# Shaping a nanobody against a Xanthomonadaceae OB-fold lipoprotein

The target, a putative OB-fold lipoprotein from Xanthomonadaceae: MSPISTLLILAAAAHAQPPLAVDSTVLLAAYTRDADAADRRYMGQRLRVTGVVAEEPALYRRSPLLALEGTGIHDRPVAVLDPARKEELAGLRTGQQVTLDCLGNGHVSSTPMLKNCTLVHTAP

The starting binder, a 116-residue nanobody: QLQLVESGGGLVQAGGSMRLSCAASGSIINYRVGWHRQAPGKQRELVAAIFFQYPSYDDSVKGRFTISRDNTKNTVYLQMNSLKVEDTAVYYCARSSGLSLDPDYWGQGTQVTVSS

Modelled complex:
């Protein structure tokens, strides 16, 4: 039995590990400070992102979008939801706190990008 | 003030292709940019939009039109293929803040005429 085969089995099991919890404003601050360092930490990682809905979601067919509050009026992390789940966005309102499970997807300028997001929790 | 200048319109036969350009006088990186069209006697309608790298399309043009952007040139493009007579309209470029559907700047428009 090779150690590589054992590691592949454990890697498949680790696939179910809890995602890294991060607040959307912490995520934005990290990318604003040093985007390359932030990418090394967050890009490709499973993230549980908590943030406040910054504006009504865009229910695009291929790319449903949710913008989360950042630390300033010009920067808002952008989450792309699974298109099969876009109806979950329909009830969200500006100012509502949400928790999303996402993959980190790098950045555009200082704006953090998230993909494959699913809605985990909403607060009233 | 931001200025948006459309170009590339004209006359084309049905089944043909045409590429529209929207050049912006300032940065549009963090903004939604959309193409709208207004056919004679009709309301202006959103055709395609792009926010960062995420395009969206009206059903009537999906699979035929492609929106793209070149941030180094502050320019958004609309590639229109398999054109139909019903695509005849004035095409307008517009910018909106964030995910808003409410444009705050409009171009002057460019005429696209598709003949049978």
């Amino acid at each position: 039995m090779s150690p590589i085969s054992t590691l592949l089995i454990l890697a498949a099991a680790a696939h179910a590990q809890p995602p890294l919890a991060v607040d959307s404003t912490v995520l934005l601050a990290a990318y604003t400070r040093d985007a390359d360092a932030a990418d090394r930490r967050y890009m490709g990682q499973r993230l549980r992102v908590t943030g406040v809905v910054a504006e009504e979601p865009a229910l695009y067919r291929r790319s449903p979008l949710l913008a989360l509050e950042g630390t300033g009026i010009h920067d808002r992390p952008v989450a792309v939801l699974d298109p099969a789940r876009k109806e979950e966005l329909a009830g969200l309102r500006t100012g509502q706190q949400v928790t999303l499970d996402c993959l980190g997807n790098g950045h555009v300028s200082s704006t953090p990008m998230l993909k494959n997001c699913t809605l985990v929790h909403t607060a009233p | 003030q931001l200025q948006l200048v459309e170009s590339g319109g004209g006359l084309v036969q049905a089944g043909g292709s045409m590429r529209l350009s929207c050049a912006a006088s300032g940065s549009i990186i963090n903004y939604r940019v959309g193409w709208h069209r207004q056919a004679p006697g009709k309301q202006r309608e959103l055709v395609a939009a792009i926010f960062f790298q995420y395009p969206s399309y009206d059903d009537s043009v999906k699979g035929r039109f492609t929106i793209s952007r070149d941030n180094t040139k502050n320019t958004v493009y609309l590639q229109m293929n398999s054109l139909k007579v019903e695509d005849t309209a004035v095409y307008y470029c517009a910018r909106s803040s964030g995910l808003s559907l409410d444009p705050d700047y409009w171009g002057q428009g460019t005429q696209v005429t598709v003949s049978s």

The target site combines nonpolar strand residues (L65, V78, V80, V108, M113), an acidic pair (E55, E56) and loops bearing Y60, R61, R62 and H74. Numbering runs sequentially along each chain, not by an antibody scheme, and residues are the binder's unless marked as the target's. All structures and outcomes here are computed, not measured.

## 1. Y54L

Does Y54L cost the starting design any binding?

Prediction: Yes, modelled binding weakens, and the starting design remains the current lead. The replacement trades an aromatic ring in CDR2 for a smaller, branched side chain. Neither design can be placed reliably on the target, so contacts cannot explain the loss.

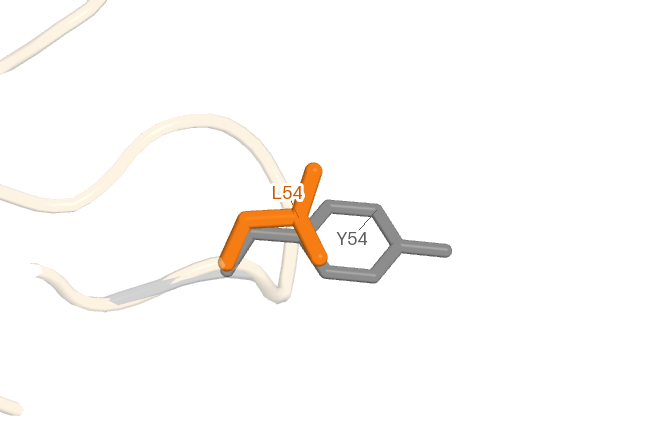
Y54L, with the old binder laid onto the new pose and the old side chain gray, the new orange; target residues, blue in close-ups, are too distant to appear. These views use one predicted model apiece and draw its polar contacts as dashes; the text follows the consensus of the predictions, so the two can differ.

## 2. R32N and S56D

How do R32N and S56D affect the thermodynamic favourability of binding?

Prediction: Computed favourability rises sharply, and this variant becomes the lead. A well-defined complex appears, in which N32 in CDR1 hydrogen-bonds to target Y60 and D56 in CDR2 rests against target R61. Removing a positive charge and adding a negative one plausibly suits this arginine-bearing loop, though neither replacement can be credited alone.

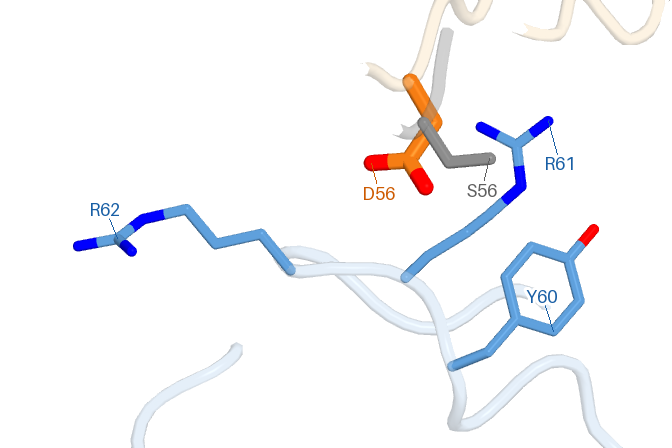
S56D with target Y60, R61 and R62.

## 3. D56S and L99I

Is the variant with D56S and L99I a poorer binder than the current lead?

Prediction: No, it is expected to be about equivalent, and the lead stays. S56 still lies against target R61. In CDR3, I99 keeps leucine's contacts, including backbone hydrogen bonds to target E55 and Y60, and adds target P57. Elsewhere, S100 gains a bond to target E55 while N30 loses its bond to target H74. The charge at 56 seems dispensable in this setting.

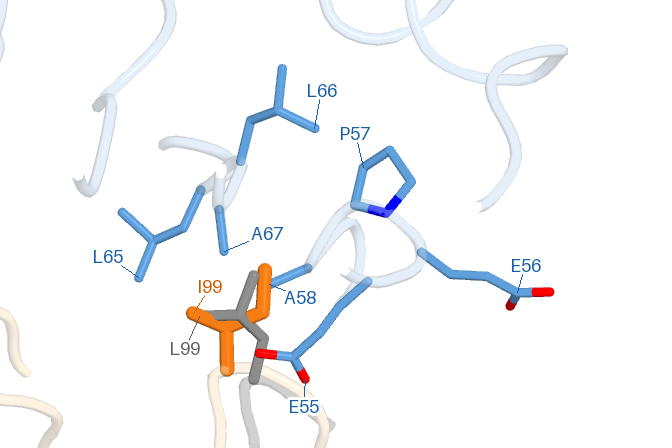
L99I with target E55, P57, A58 and L65.

## 4. N30Y

How does the N30Y variant bind compared with the current lead?

Prediction: It is modelled to bind about as well and is not kept. N30 in CDR1 hydrogen-bonds to the backbone of target H74, whereas tyrosine leans on that histidine and bonds to target S109, apparently an even trade.

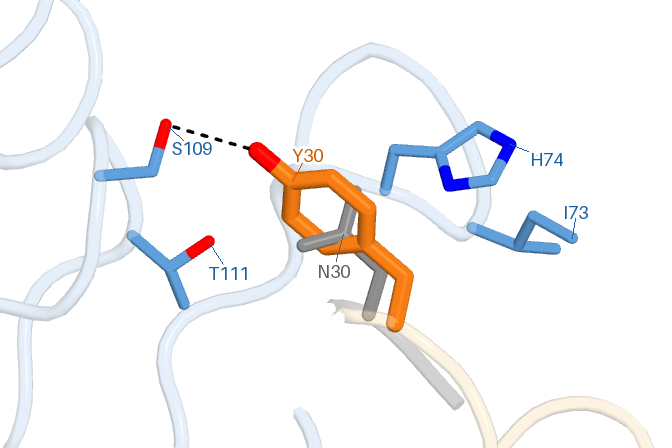
N30Y with target H74, S109 and T111.

## 5. N30K and D102P

Could you tell me whether N30K and D102P improve affinity?

Prediction: No, predicted affinity is steady, and the lead is unchanged. K30 gives up asparagine's bond to target H74 for a salt bridge with target D75 and hydrogen bonds to target S109 and T111. Position 102 makes no lasting contact either way. N32 and L101 lose contact with target Y60, which may offset the gains.

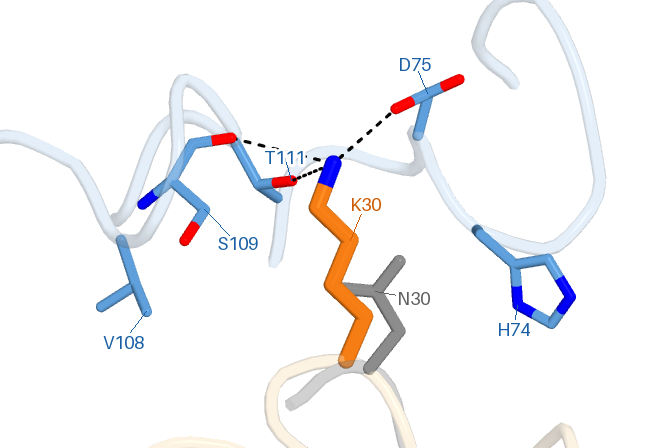
N30K with target H74, D75, S109 and T111.

## 6. D56A and L101G

Would the variant with D56A and L101G bind better or worse than the current lead?

Prediction: It is expected to bind worse and is dropped. In the lead, D56 meets target R61 and L101 meets target Y60; the variant has no dependable placement. Trimming both side chains may leave that target loop too little support.

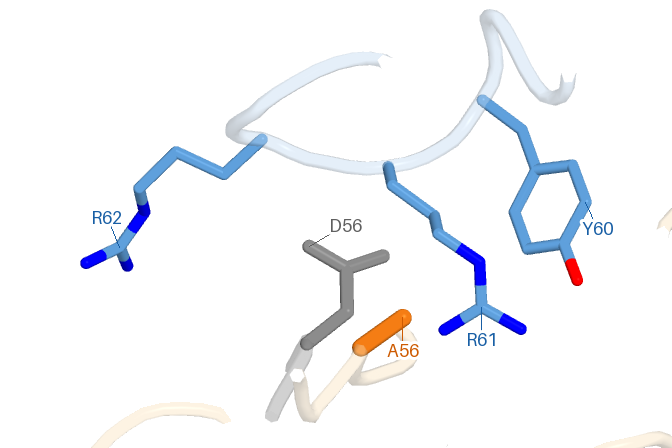
D56A with target Y60, R61 and R62.

## 7. A49Q and L101T

Do A49Q and L101T cost any binding?

Prediction: No, modelled binding improves, and both are carried forward. A49 only grazes target R61, while the longer, polar glutamine hydrogen-bonds to target Y60 and R61. T101 stays against target Y60, as leucine does. Neighbours adjust: N32 switches its bond from target Y60 to R61, and Y54 and L99 lose backbone bonds to that loop. Glutamine's reach is a plausible cause, but it is not tested alone.

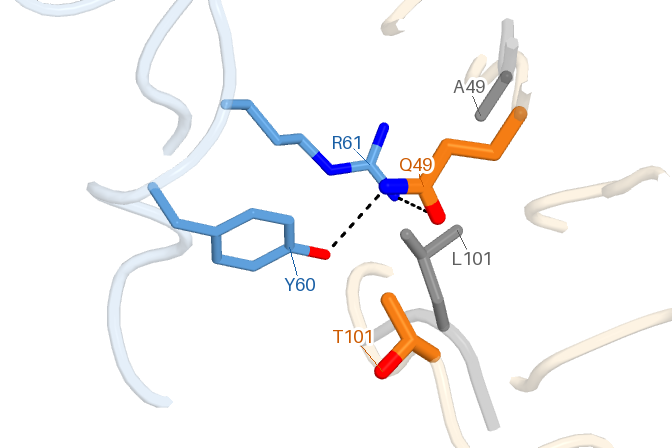
A49Q and L101T with target Y60 and R61.

## 8. F52L and S100A

What do F52L and S100A do to the favourability of binding?

Prediction: Computed favourability goes down, so the lead stands. F52 in CDR2 covers target V78, V108, T111 and M113, and leucine no longer reaches target T111. Position 100 only brushes target E55 in either form. The broad ring probably fits this largely nonpolar patch better, though S100A may contribute.

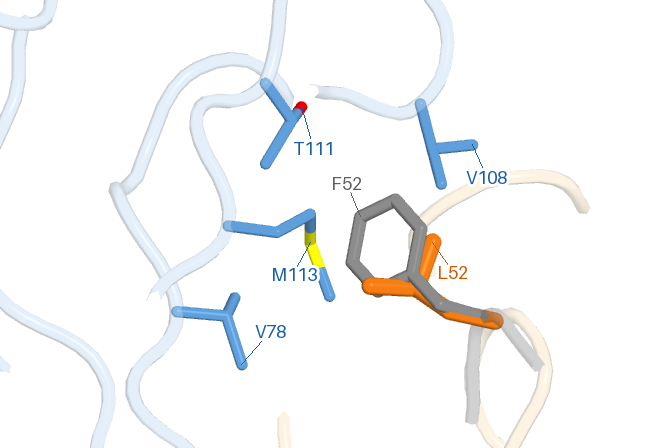
F52L with target V78, V108, T111 and M113.

## 9. D56Q

Is the D56Q variant a poorer binder than the current lead?

Prediction: Yes, it is predicted to be poorer and is set aside. Glutamine touches target Y60 and R61 but lacks aspartate's hydrogen bond to the backbone of target R62, and Q49 loses its hold on target R61. Since serine is tolerated in variant 3, extra length may matter more than lost charge.

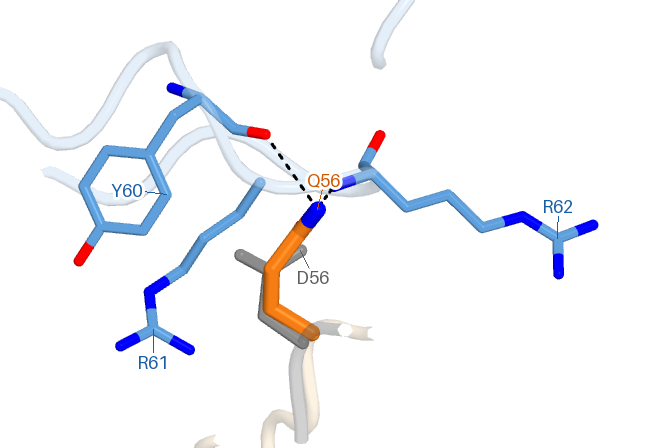
D56Q with target Y60, R61 and R62.

## 10. N30T and L99S

How does the variant with N30T and L99S compare with the current lead?

Prediction: It is modelled to bind far more weakly and is discarded. The lead's N30 bonds to target H74 and its L99 nestles against target E55, A58 and L65, but the variant cannot be placed with confidence. Position 30 accepts other side chains, so lost bulk at 99 is the likelier, though unproven, cause.

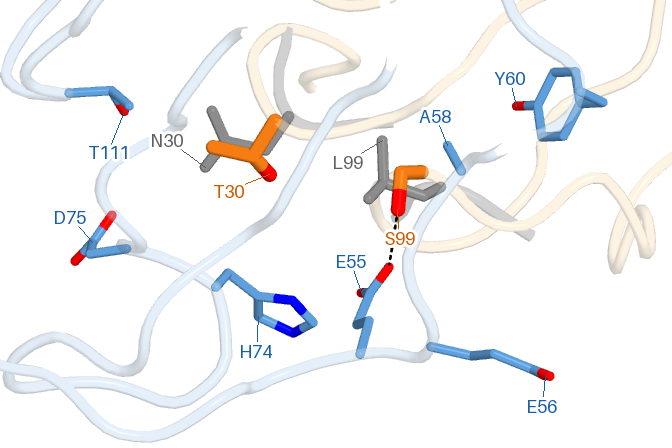
L99S and N30T with target E55, A58, Y60 and H74.

## 11. S97P and L99H

Could you say whether S97P and L99H improve affinity?

Prediction: Yes, predicted affinity improves, giving a new lead. H99 preserves leucine's contacts with target E55, A58 and L65, and its polar ring adds a hydrogen bond to the backbone of target E56. P97, like serine, only skims target E55 but may stiffen CDR3. Either replacement could be responsible.

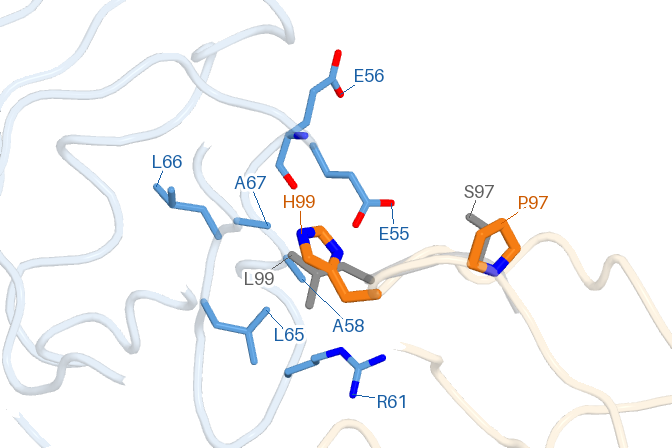
L99H and S97P with target E55, E56, A58 and L65.

## 12. D58W

Would the D58W variant bind better or worse than the current lead?

Prediction: It is expected to bind better and takes the lead. D58 in CDR2 has no stable partner on the target, whereas tryptophan settles against target Y60. This lone replacement earns the credit, probably by burying aromatic surface.

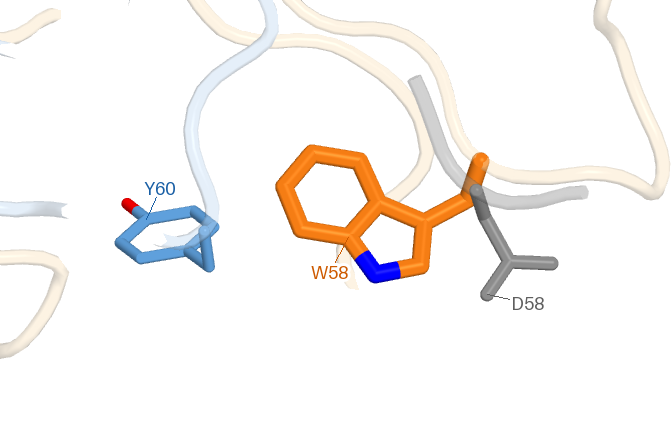
D58W with target Y60.

## 13. Y31F and F51L

Do Y31F and F51L cost any binding?

Prediction: Yes, much of the modelled binding is lost, and neither is kept. Without its hydroxyl, residue 31 touches target H74 but cannot hydrogen-bond to it. F51 spans target L65 and V78, while leucine exchanges target V78 for R61. H99 also loses target E56 and L65. Both the missing hydroxyl and the missing ring may matter.

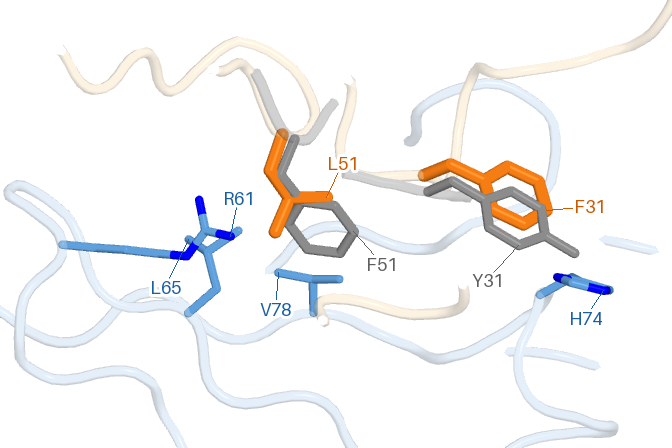
F51L and Y31F with target R61, L65, H74 and V78.

## 14. I29T and H99Y

How is the favourability of binding affected by I29T and H99Y?

Prediction: Computed favourability falls, and the lead holds. Position 29 hardly meets the target in either form. Y99 gains bonds to the backbone of target E55 and A67 but loses H99's backbone bond to target R61. Meanwhile N30, Q49 and D56 lose bonds to target T111, Y60 and R62, respectively. The larger ring may gain locally while unsettling the wider interface.

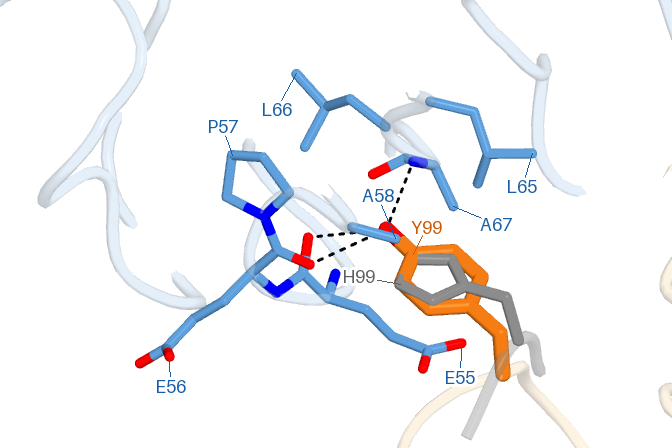
H99Y with target E55, E56, L65 and A67.

## 15. Q49A and H99L

Is the variant with Q49A and H99L a poorer binder than the current lead?

Prediction: Yes, it is predicted to be far poorer and is dropped. Restoring these starting residues removes Q49's bond to target Y60 and H99's bonds to target E56 and R61. D56 also loses its salt bridge with target R61. Fresh contacts to target Y60 do not appear to compensate, which suggests that polar side chains matter at one or both positions.

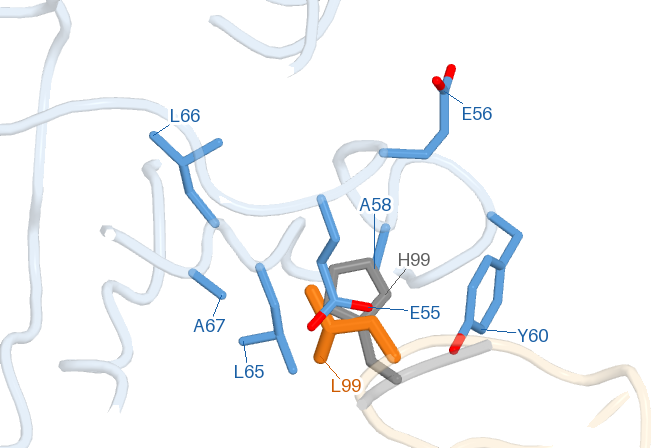
H99L with target E55, E56, Y60 and L65.

## 16. I29V and Y57E

How does the variant with I29V and Y57E bind relative to the current lead?

Prediction: It is modelled to bind much the same and is not adopted. Valine, like isoleucine, only brushes target V108. E57 turns tyrosine's glancing contact with target R62 into a salt bridge, while N30 loses its bond to target T111. The cost of stripping water from the charges may cancel the bridge's benefit.

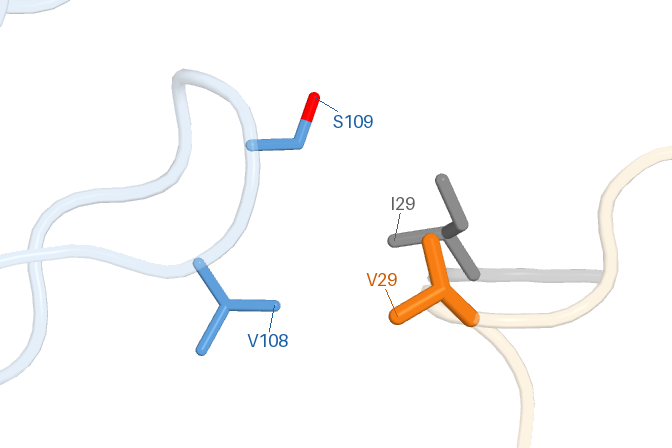
I29V with target V108 and S109.

## 17. F51L and T101D

Could you tell me whether F51L and T101D improve affinity?

Prediction: No, predicted affinity drops steeply, and the lead stays. In the lead, F51 lies on target L65 and V78 and T101 grazes target Y60; the variant has no reliable bound arrangement. F51L also features in the large loss of variant 13, which casts suspicion on it, although it is never tried alone.

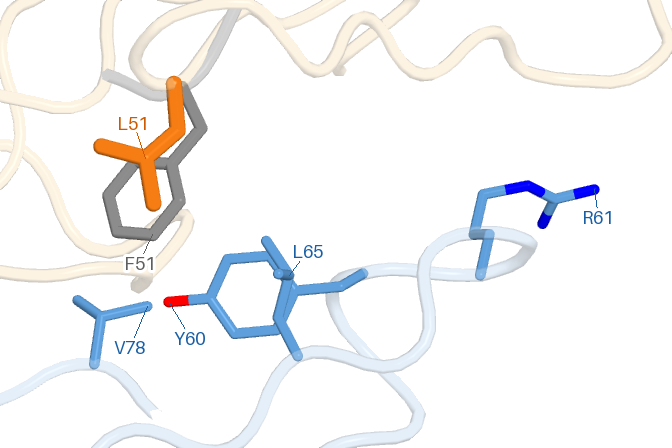
F51L with target Y60, R61, L65 and V78.

## What does this target want from a binder?

The best design overall is variant 12: QLQLVESGGGLVQAGGSMRLSCAASGSIINYNVGWHRQAPGKQRELVAQIFFQYPDYWDSVKGRFTISRDNTKNTVYLQMNSLKVEDTAVYYCARSPGHSTDPDYWGQGTQVTVSS

It carries R32N, A49Q, S56D, D58W, S97P, L99H and L101T. Its interface is confidently modelled, and it is predicted to bind far better than the start.

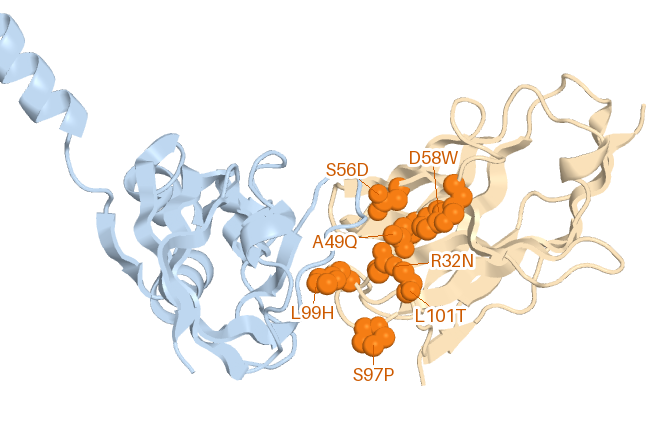
The final complex, with the target pale blue, the binder pale orange and side chains that differ from the start as orange spheres.

The predictions favour aromatic side chains in CDR2: F51, F52 and Y54 over the target's nonpolar strands, and W58 against target Y60. Around the target's Y60–R62 loop they favour polar partners, namely N32, Q49 and a short residue such as D56. At 99 they favour histidine, which both packs and bonds to the target backbone, here accompanied by P97. Y31 supplies a hydrogen bond to target H74, while position 30 accepts asparagine, tyrosine or lysine.

They disfavour leucine in place of the rings at 51, 52 and 54, glutamine at 56, serine or tyrosine at 99, and trimming 56 and 101 together, although most of this evidence comes from paired replacements. Variants with added salt bridges from positions 30 or 57 show no predicted gain, so a new contact is best judged alongside what the rest of the interface gives up.